# Fitting a helical minibinder to the loops of a DUF3347 domain

A methionine sits in a loop of the target, a bacterial DUF3347 domain-containing protein, offering a flexible, nonpolar side chain close to an aspartate and a glycine. This site was the subject of a series of mutations to a 79-residue minibinder. All structures were computed, and every effect on binding was judged from a prediction of the interface, not measured.

Target sequence: MKNIILSILLVTFTIGSSNAQNTKVKSQFSIDKIVTNYLTLKNALTKDDAKSAASAGKVLYAAFNTVNVNSIDAKLKKDYLDIAESAKENAEHIGDNAGKIDHQREHFVSLSKDINDLIKLFGTKQKLYQDFCPMADDGKGAIWISEIKDIKNPYYGSKMLTCGSMRKAL

Starting binder: QSKKEIRKEMIDEVAEIFKEWEEAKEKGEPLDKVREKFEELAEKYAKNEDQLKKFKRMLENPDDLDLNEVLDAFSDFLQ

Structure prediction before any mutation:
Amino acid sequence: MKNIILSILLVTFTIGSSNAQNTKVKSQFSIDKIVTNYLTLKNALTKDDAKSAASAGKVLYAAFNTVNVNSIDAKLKKDYLDIAESAKENAEHIGDNAGKIDHQREHFVSLSKDINDLIKLFGTKQKLYQDFCPMADDGKGAIWISEIKDIKNPYYGSKMLTCGSMRKAL
Amino acid sequence: QSKKEIRKEMIDEVAEIFKEWEEAKEKGEPLDKVREKFEELAEKYAKNEDQLKKFKRMLENPDDLDLNEVLDAFSDFLQ
């Protein structure tokens, strides 16, 4: 009879803290299609192309309508629906104003805030940047979201294409 | 009407000087002329002497304009 007391504690300490980044990556629901269509719209505005911006606005509106809201985490569903309602309204107005780029850019202010809020809630797979122009929105300042580091201003296009700076990486 | 027209005129003037700033930066030219134009524009639009003095002091710093600080100052003039 041999009593062997082997106190080997094989406890793996997982120091990994789940936080906002984990929420961004692990969501079954993805905003990637919404973001891609927003970036198409942004890029049309950087080129002063109201027709392409209107087409992208309609595609973005339709992308929201394809979302299965039952796939969204229950804790985030209300926030998603509130943001999506605003984003859809602004995307629809952009789509309806193919000949009026100044009106499209007005709605793009609010749409950019909405997309920023969606990225904060759900994250994205791609690297994105929050940019800011202090002269946009009649001098109140406005943000946009970009896939590139270079500043290409959607509010002014060729008039002030490099107006602004990156506030932060998302 | 007149306030909205003044705001639009100021934004257009800032945009023109900003384009000159970009061209000078691309060519590697001194920014002294661009600085002077921003100062003249600030003399036209600053709401009070304190804004103007703060703006001019910001531009006294030597060789590097911080364009974001310049743009922020002009947005404050629109308040």

The binder met the site with helices 1 and 4. Its I11, V14 and L71 lay against that methionine, the target's M135, while its A15 and F18 covered M160. Binder D12 formed a salt bridge with target K159, and binder E22 hydrogen-bonded to target T162. Each trial mutated the incumbent, the best design up to that point, and was compared with it.

## Trial 1: V14S

The binder's V14, in helix 1, rested against the target's M135. Replacing it with serine left predicted affinity essentially unchanged, and the starting design remained the incumbent. The smaller, polar residue only grazed M135, and binder R7 lost its hydrogen bond to the backbone of target D138. Neither contact appeared critical in this design.

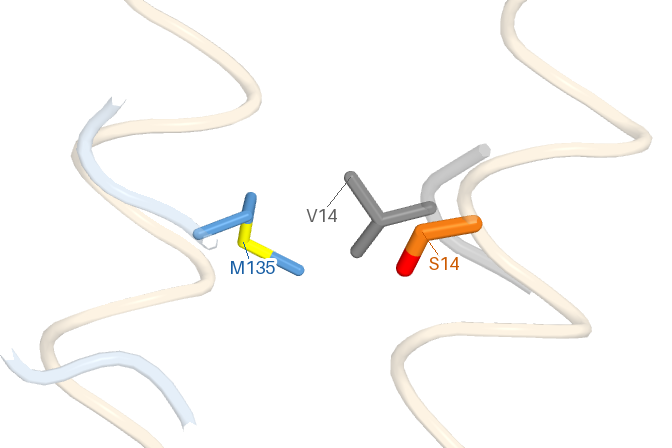
V14S beside target M135, with the old side chain in gray, the new one in orange and target residues in blue. In every panel, a dashed line is a polar contact in that particular model; a bond that most other predictions lack is treated as absent in the text.

## Trial 2: R7N/M10F

In helix 1, R7 lay against the target's D138 and hydrogen-bonded to its backbone, while M10 brushed M135. Predicted affinity increased sharply, and the double mutant became the incumbent.

N7 also hydrogen-bonded to D138, and F10 still touched M135 only lightly. Elsewhere, binder I11 left D138, but F74, S75 and L78 in helix 4 all settled against M135. The aromatic ring may have helped seat that helix, although this trial could not separate the mutations.

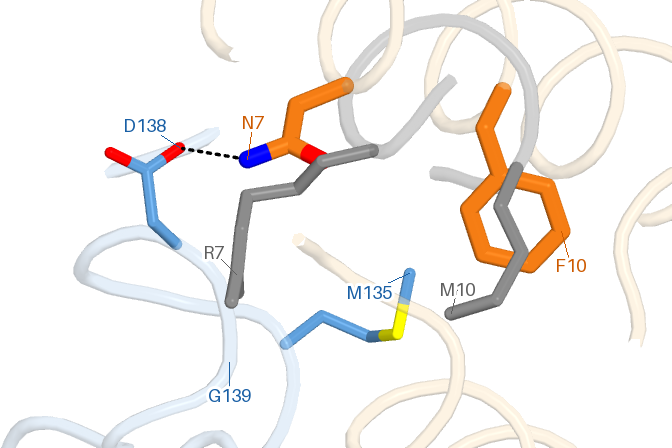
R7N and M10F with target M135, D138 and G139.

## Trial 3: L71M

The incumbent's L71, in helix 4, contacted the target's M135 and C163. Methionine here increased predicted affinity and was carried forward. Its partners were the same, so the contacts alone did not explain the gain. An unbranched, flexible chain may have fitted more closely between these sulfur-containing residues.

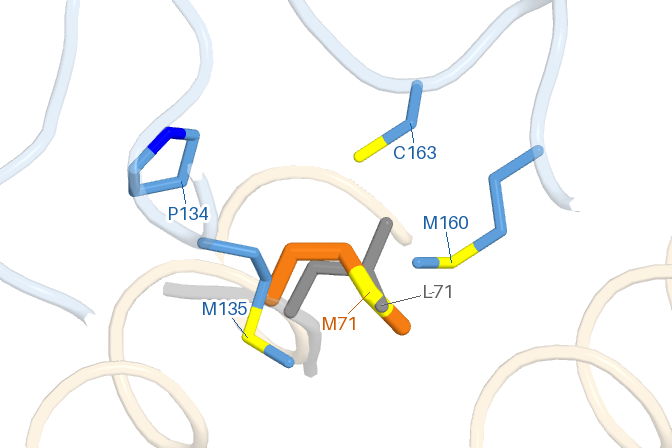
L71M with target P134, M135, M160 and C163.

## Trial 4: N7R/D72V

Binder N7 hydrogen-bonded to target D138, and D72 in helix 4 leaned on P134. The pair of mutations made no appreciable difference to predicted affinity and was not kept. R7 bonded to the D138 backbone, V72 stayed against P134, and the binder's terminal Q79 gained a hydrogen bond to the backbone of G139. Valine is a natural neighbour for a proline ring, but no net benefit emerged.

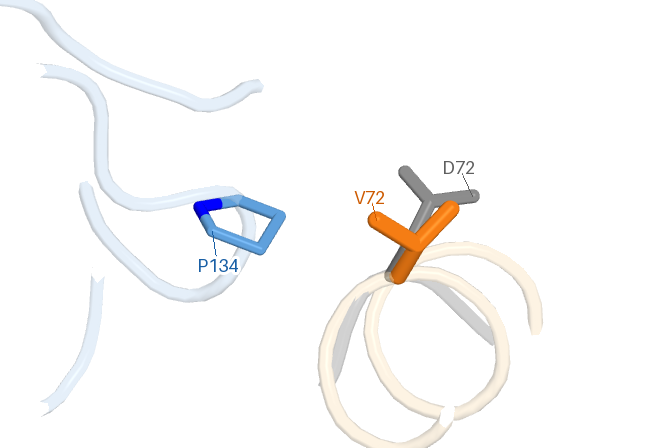
D72V beside target P134.

## Trial 5: F74M

F74, in helix 4, lay against the target's M135. With methionine in its place, predicted affinity held steady and the incumbent stood. M74 made only glancing contact with M135, suggesting that close aromatic packing from this position was dispensable.

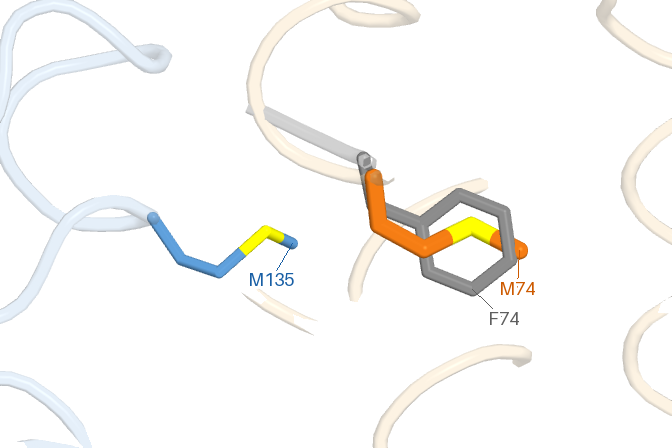
F74M beside target M135.

## Trial 6: D12E/F18M/E22Y/L78I

In helix 1, D12 paired with the target's K159, F18 covered M160, T162 and C163, and E22 hydrogen-bonded to T162. In helix 4, L78 spanned M135, D138 and G139. Predicted affinity decreased steeply, and the variant was discarded.

The complex could not be modelled reliably, so no new contacts could be read. Losing the broad ring at 18 or reshaping the side chain at 78 might have spoiled the fit, but no single mutation could be blamed.

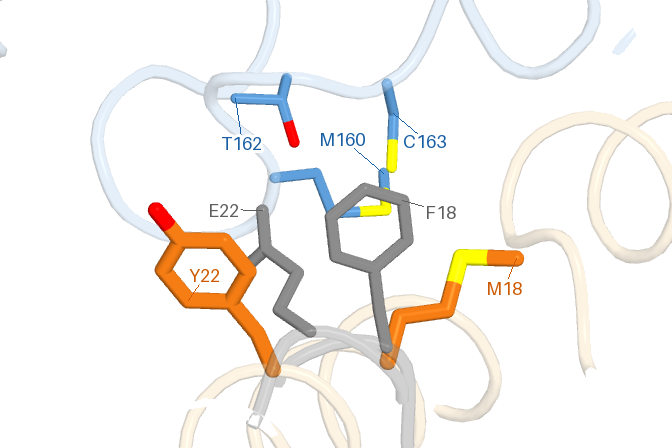
F18M and E22Y with target M160, T162 and C163.

## Trial 7: N7S/I11E/F74Y/S75A

Binder N7 bonded to target D138, I11 rested on Y156, F74 met M135, and S75 lay against P134, M135 and G139. A large decrease in predicted affinity followed, leaving the incumbent in place.

Y74 and A75 kept their predecessors' partners, but S7 had no lasting hold on the target. E11 contacted and hydrogen-bonded to Y156 while bringing its negative charge close to D138, and binder L78 slipped off M135. Gains elsewhere, including a salt bridge from binder K4 to target E106, did not compensate. Repulsion between E11 and D138 was a plausible cause, though it was not isolated.

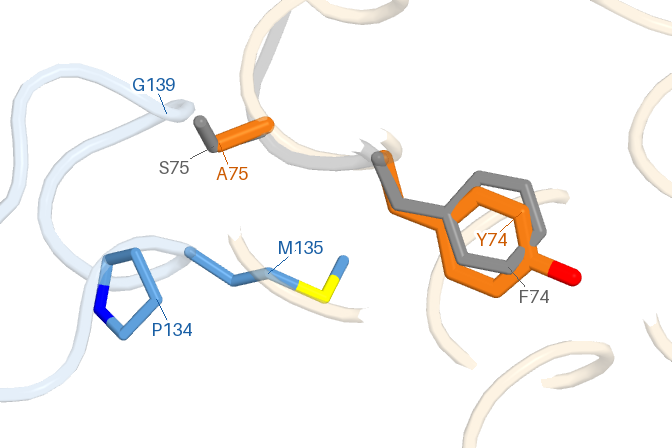
S75A and F74Y with target P134, M135 and G139.

## Trial 8: L78A

Near the end of helix 4, L78 reached across the target's M135, D138 and G139. Trimming it to alanine decreased predicted affinity severely, and leucine was retained.

A78 no longer reached M135 and only skimmed D138 and G139. Binder S75 also left M135, and both D12 and A15 lost contact with K159, although I11 regained D138. The leucine probably served as a nonpolar anchor whose removal unsettled both helices.

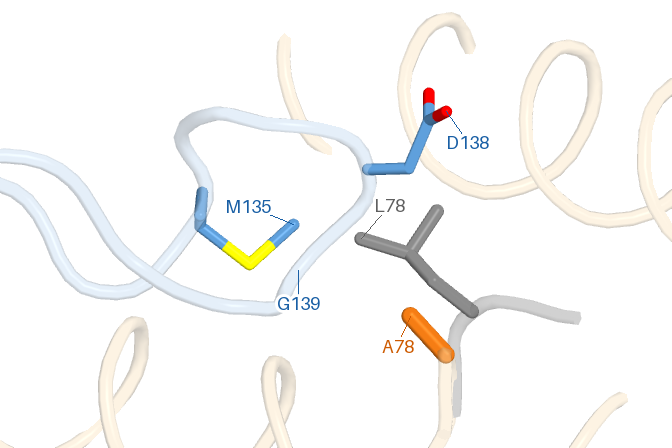
L78A with target M135, D138 and G139.

## Trial 9: F10T

The binder's F10, in helix 1, had just a light contact with target M135. Predicted affinity decreased with threonine, so the incumbent was unchanged.

T10 made no consistent contact with the target, and binder S75 came away from M135. New links from binder K4 to E106 and from N68 to G164 did not make up the difference. Since the ring had touched so little, its value probably lay in supporting the neighbouring binder side chains.

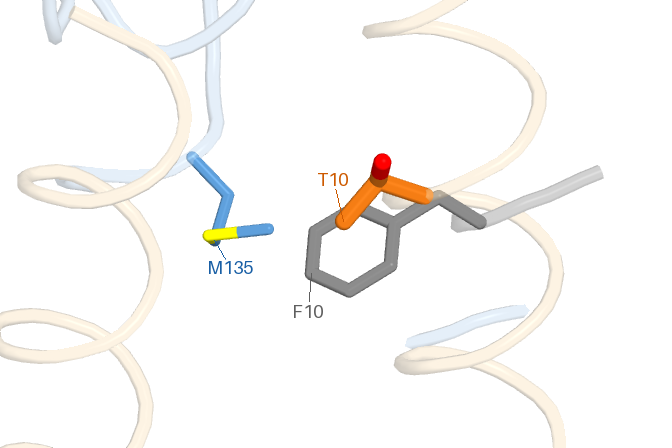
F10T beside target M135.

## Trial 10: N7R

This trial changed only N7, the binder's hydrogen-bonding partner for target D138. Predicted affinity stayed about level, and asparagine remained. R7 bonded to the D138 backbone and Q79 to that of G139, while binder K19 left K159 and S75 left M135. With asparagine and arginine performing alike, M10F became the likelier source of the gain in trial 2.

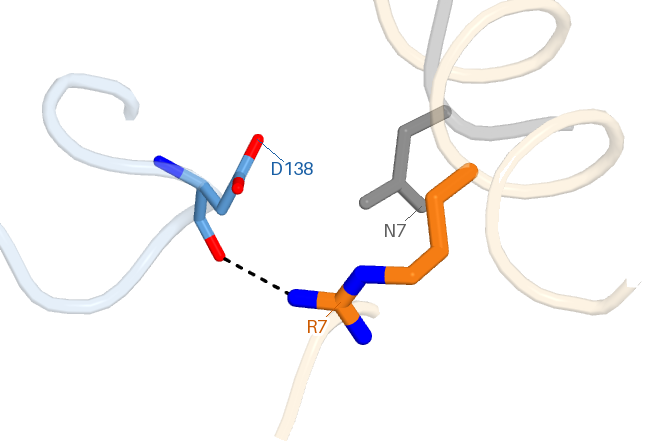
N7R beside target D138.

## Trial 11: S75A

S75, in helix 4, sat against the target's P134, M135 and G139. Alanine neither increased nor decreased predicted affinity noticeably, and it was not adopted. It kept the same neighbours, implying that a small side chain sufficed without the hydroxyl. This also made S75A an unlikely cause of the decrease in trial 7.

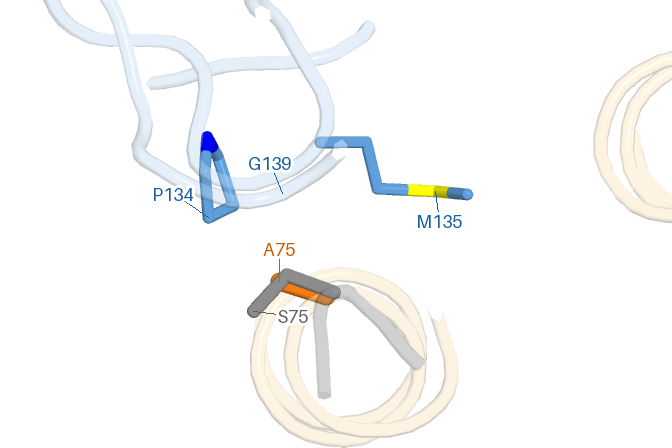
S75A with target P134, M135 and G139.

## Trial 12: A15H/E22M/N68D/L78F

Binder A15 nestled against target K159 and M160, and E22 bonded to T162. In helix 4, N68 brushed G164 and S165, and L78 covered M135, D138 and G139. The combination decreased predicted affinity greatly and was dropped.

No dependable binding arrangement emerged. Histidine may have crowded the space occupied by alanine, phenylalanine may have been too bulky at 78, and methionine could not replace glutamate's hydrogen bonding. Their separate effects remained unknown.

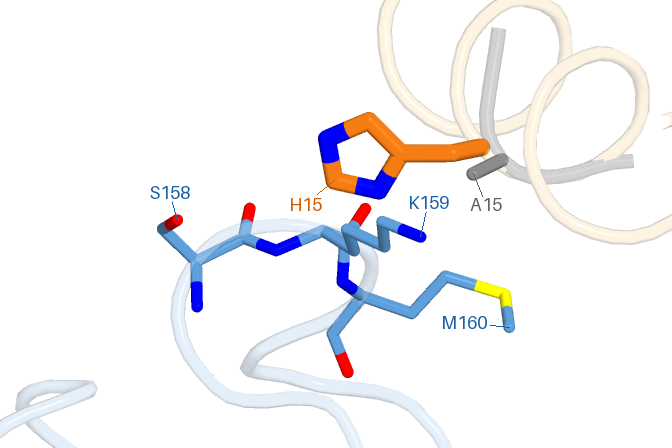
A15H with target S158, K159 and M160, shown with the variant laid onto the earlier design's pose.

## Trial 13: V14Q

In the incumbent, V14 still lay against the target's M135. Glutamine produced a large decrease in predicted affinity, and valine stayed.

Q14 only grazed M135 and M160. Binder F18 lost C163, F74 lost M135 and K19 lost K159, although N68 gained a bond to the G164 backbone. Serine had been tolerated in the starting design, so polarity alone was an unlikely explanation. The longer side chain probably disturbed the packing around it.

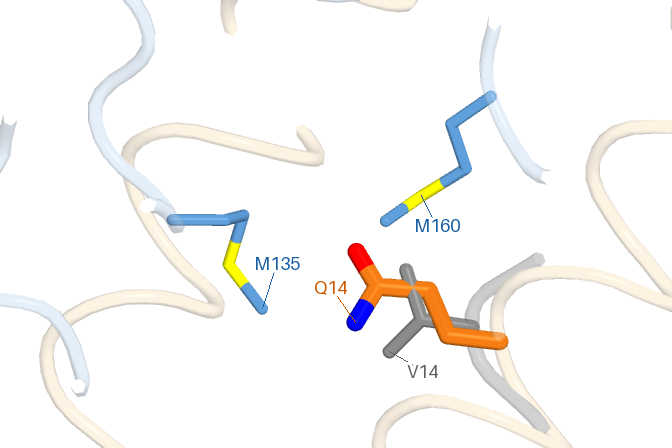
V14Q with target M135 and M160.

## Trial 14: I11F/A15L/F18A/M71F

Binder I11 contacted target Y156, A15 met K159 and M160, F18 covered M160, T162 and C163, and M71 touched M135 and C163. Predicted affinity decreased drastically, and the incumbent was retained.

The modelled placement was too uncertain to interpret. All the new residues were nonpolar, but bulk had been added at 11, 15 and 71 and removed at 18. This suggested that shape mattered as well as hydrophobicity, without identifying which mutation did the harm.

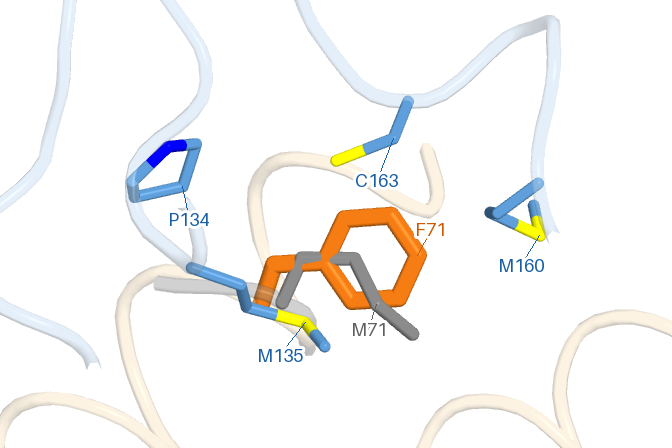
M71F with target P134, M135, M160 and C163.

## Trial 15: D72V

The binder's D72, which leaned on target P134, was now mutated alone. There was little change in predicted affinity, and the mutation was set aside. V72 kept the proline contact, so this position appeared to accept either a charged or a nonpolar side chain.

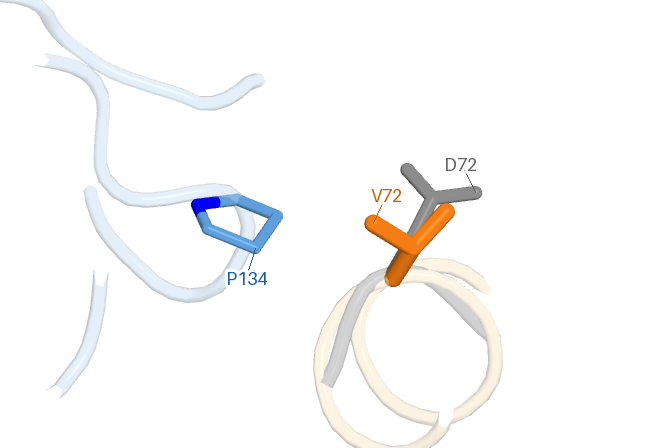
D72V beside target P134.

## Trial 16: N7R/D50E/L67I/D72V

Binder N7 bonded to target D138 and D72 touched P134, whereas D50 in helix 3 and L67 in helix 4 had no regular contact with the target. Predicted affinity increased, and this variant became the incumbent.

R7 bonded to the D138 backbone, V72 lay against P134, and E50 and I67 stayed clear of the target. Binder E22 drew against T162 and added a hydrogen bond to its backbone, and Q79 bonded to the G139 backbone. The contacts of D12, A15 and K19 with K159 disappeared.

Because N7R/D72V had been neutral in trial 4, the gain apparently required D50E, L67I or both, perhaps together with that pair. They may have acted indirectly, by adjusting how the binder's helices packed.

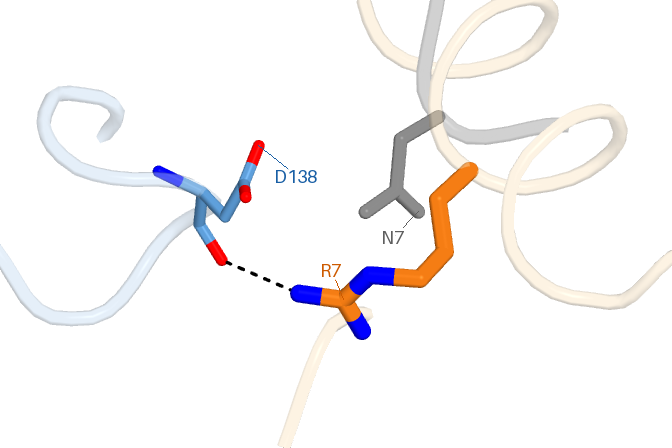
N7R beside target D138.

## The resulting design

The trial 16 variant was the best overall, with a confidently modelled interface and a predicted affinity far above the starting design's. Position 7 had returned to arginine, leaving M10F/D50E/L67I/L71M/D72V as the net change.

Final binder: QSKKEIRKEFIDEVAEIFKEWEEAKEKGEPLDKVREKFEELAEKYAKNEEQLKKFKRMLENPDDLDINEVMVAFSDFLQ

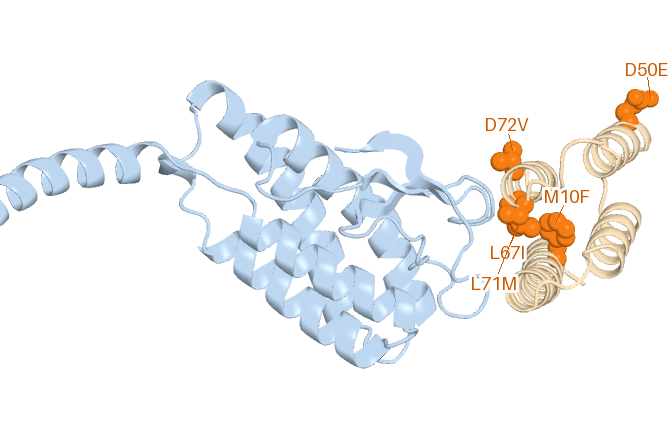
The final complex, with the target in pale blue, the binder in pale orange and side chains that differ from the start as orange spheres.

## What the predictions favored

The predictions favored a closely fitted nonpolar surface around the target's M135. On the binder, that meant a leucine anchor at 78, a flexible methionine at 71 reaching C163, a compact residue at 14 and a supporting phenylalanine at 10. Serine or alanine served at 75, and positions 72 and 74 tolerated the single mutations tried.

The best design also kept I11 against target Y156, a small A15 against M160, and the F18 ring across M160, T162 and C163. These positions were mutated only in groups, so their individual requirements were less certain. Hydrogen bonds bordered the patch, from binder E22 to T162, from Q79 to G139, and from position 7 to D138, where arginine or asparagine served. The salt bridge to K159 was dispensable.

The clearest things to avoid were alanine at 78, glutamine at 14 and threonine at 10, each of which decreased predicted affinity by itself. More tentatively, the predictions argued against placing a negative charge at 11, near the target's D138, and against reshaping several closely packed side chains at once.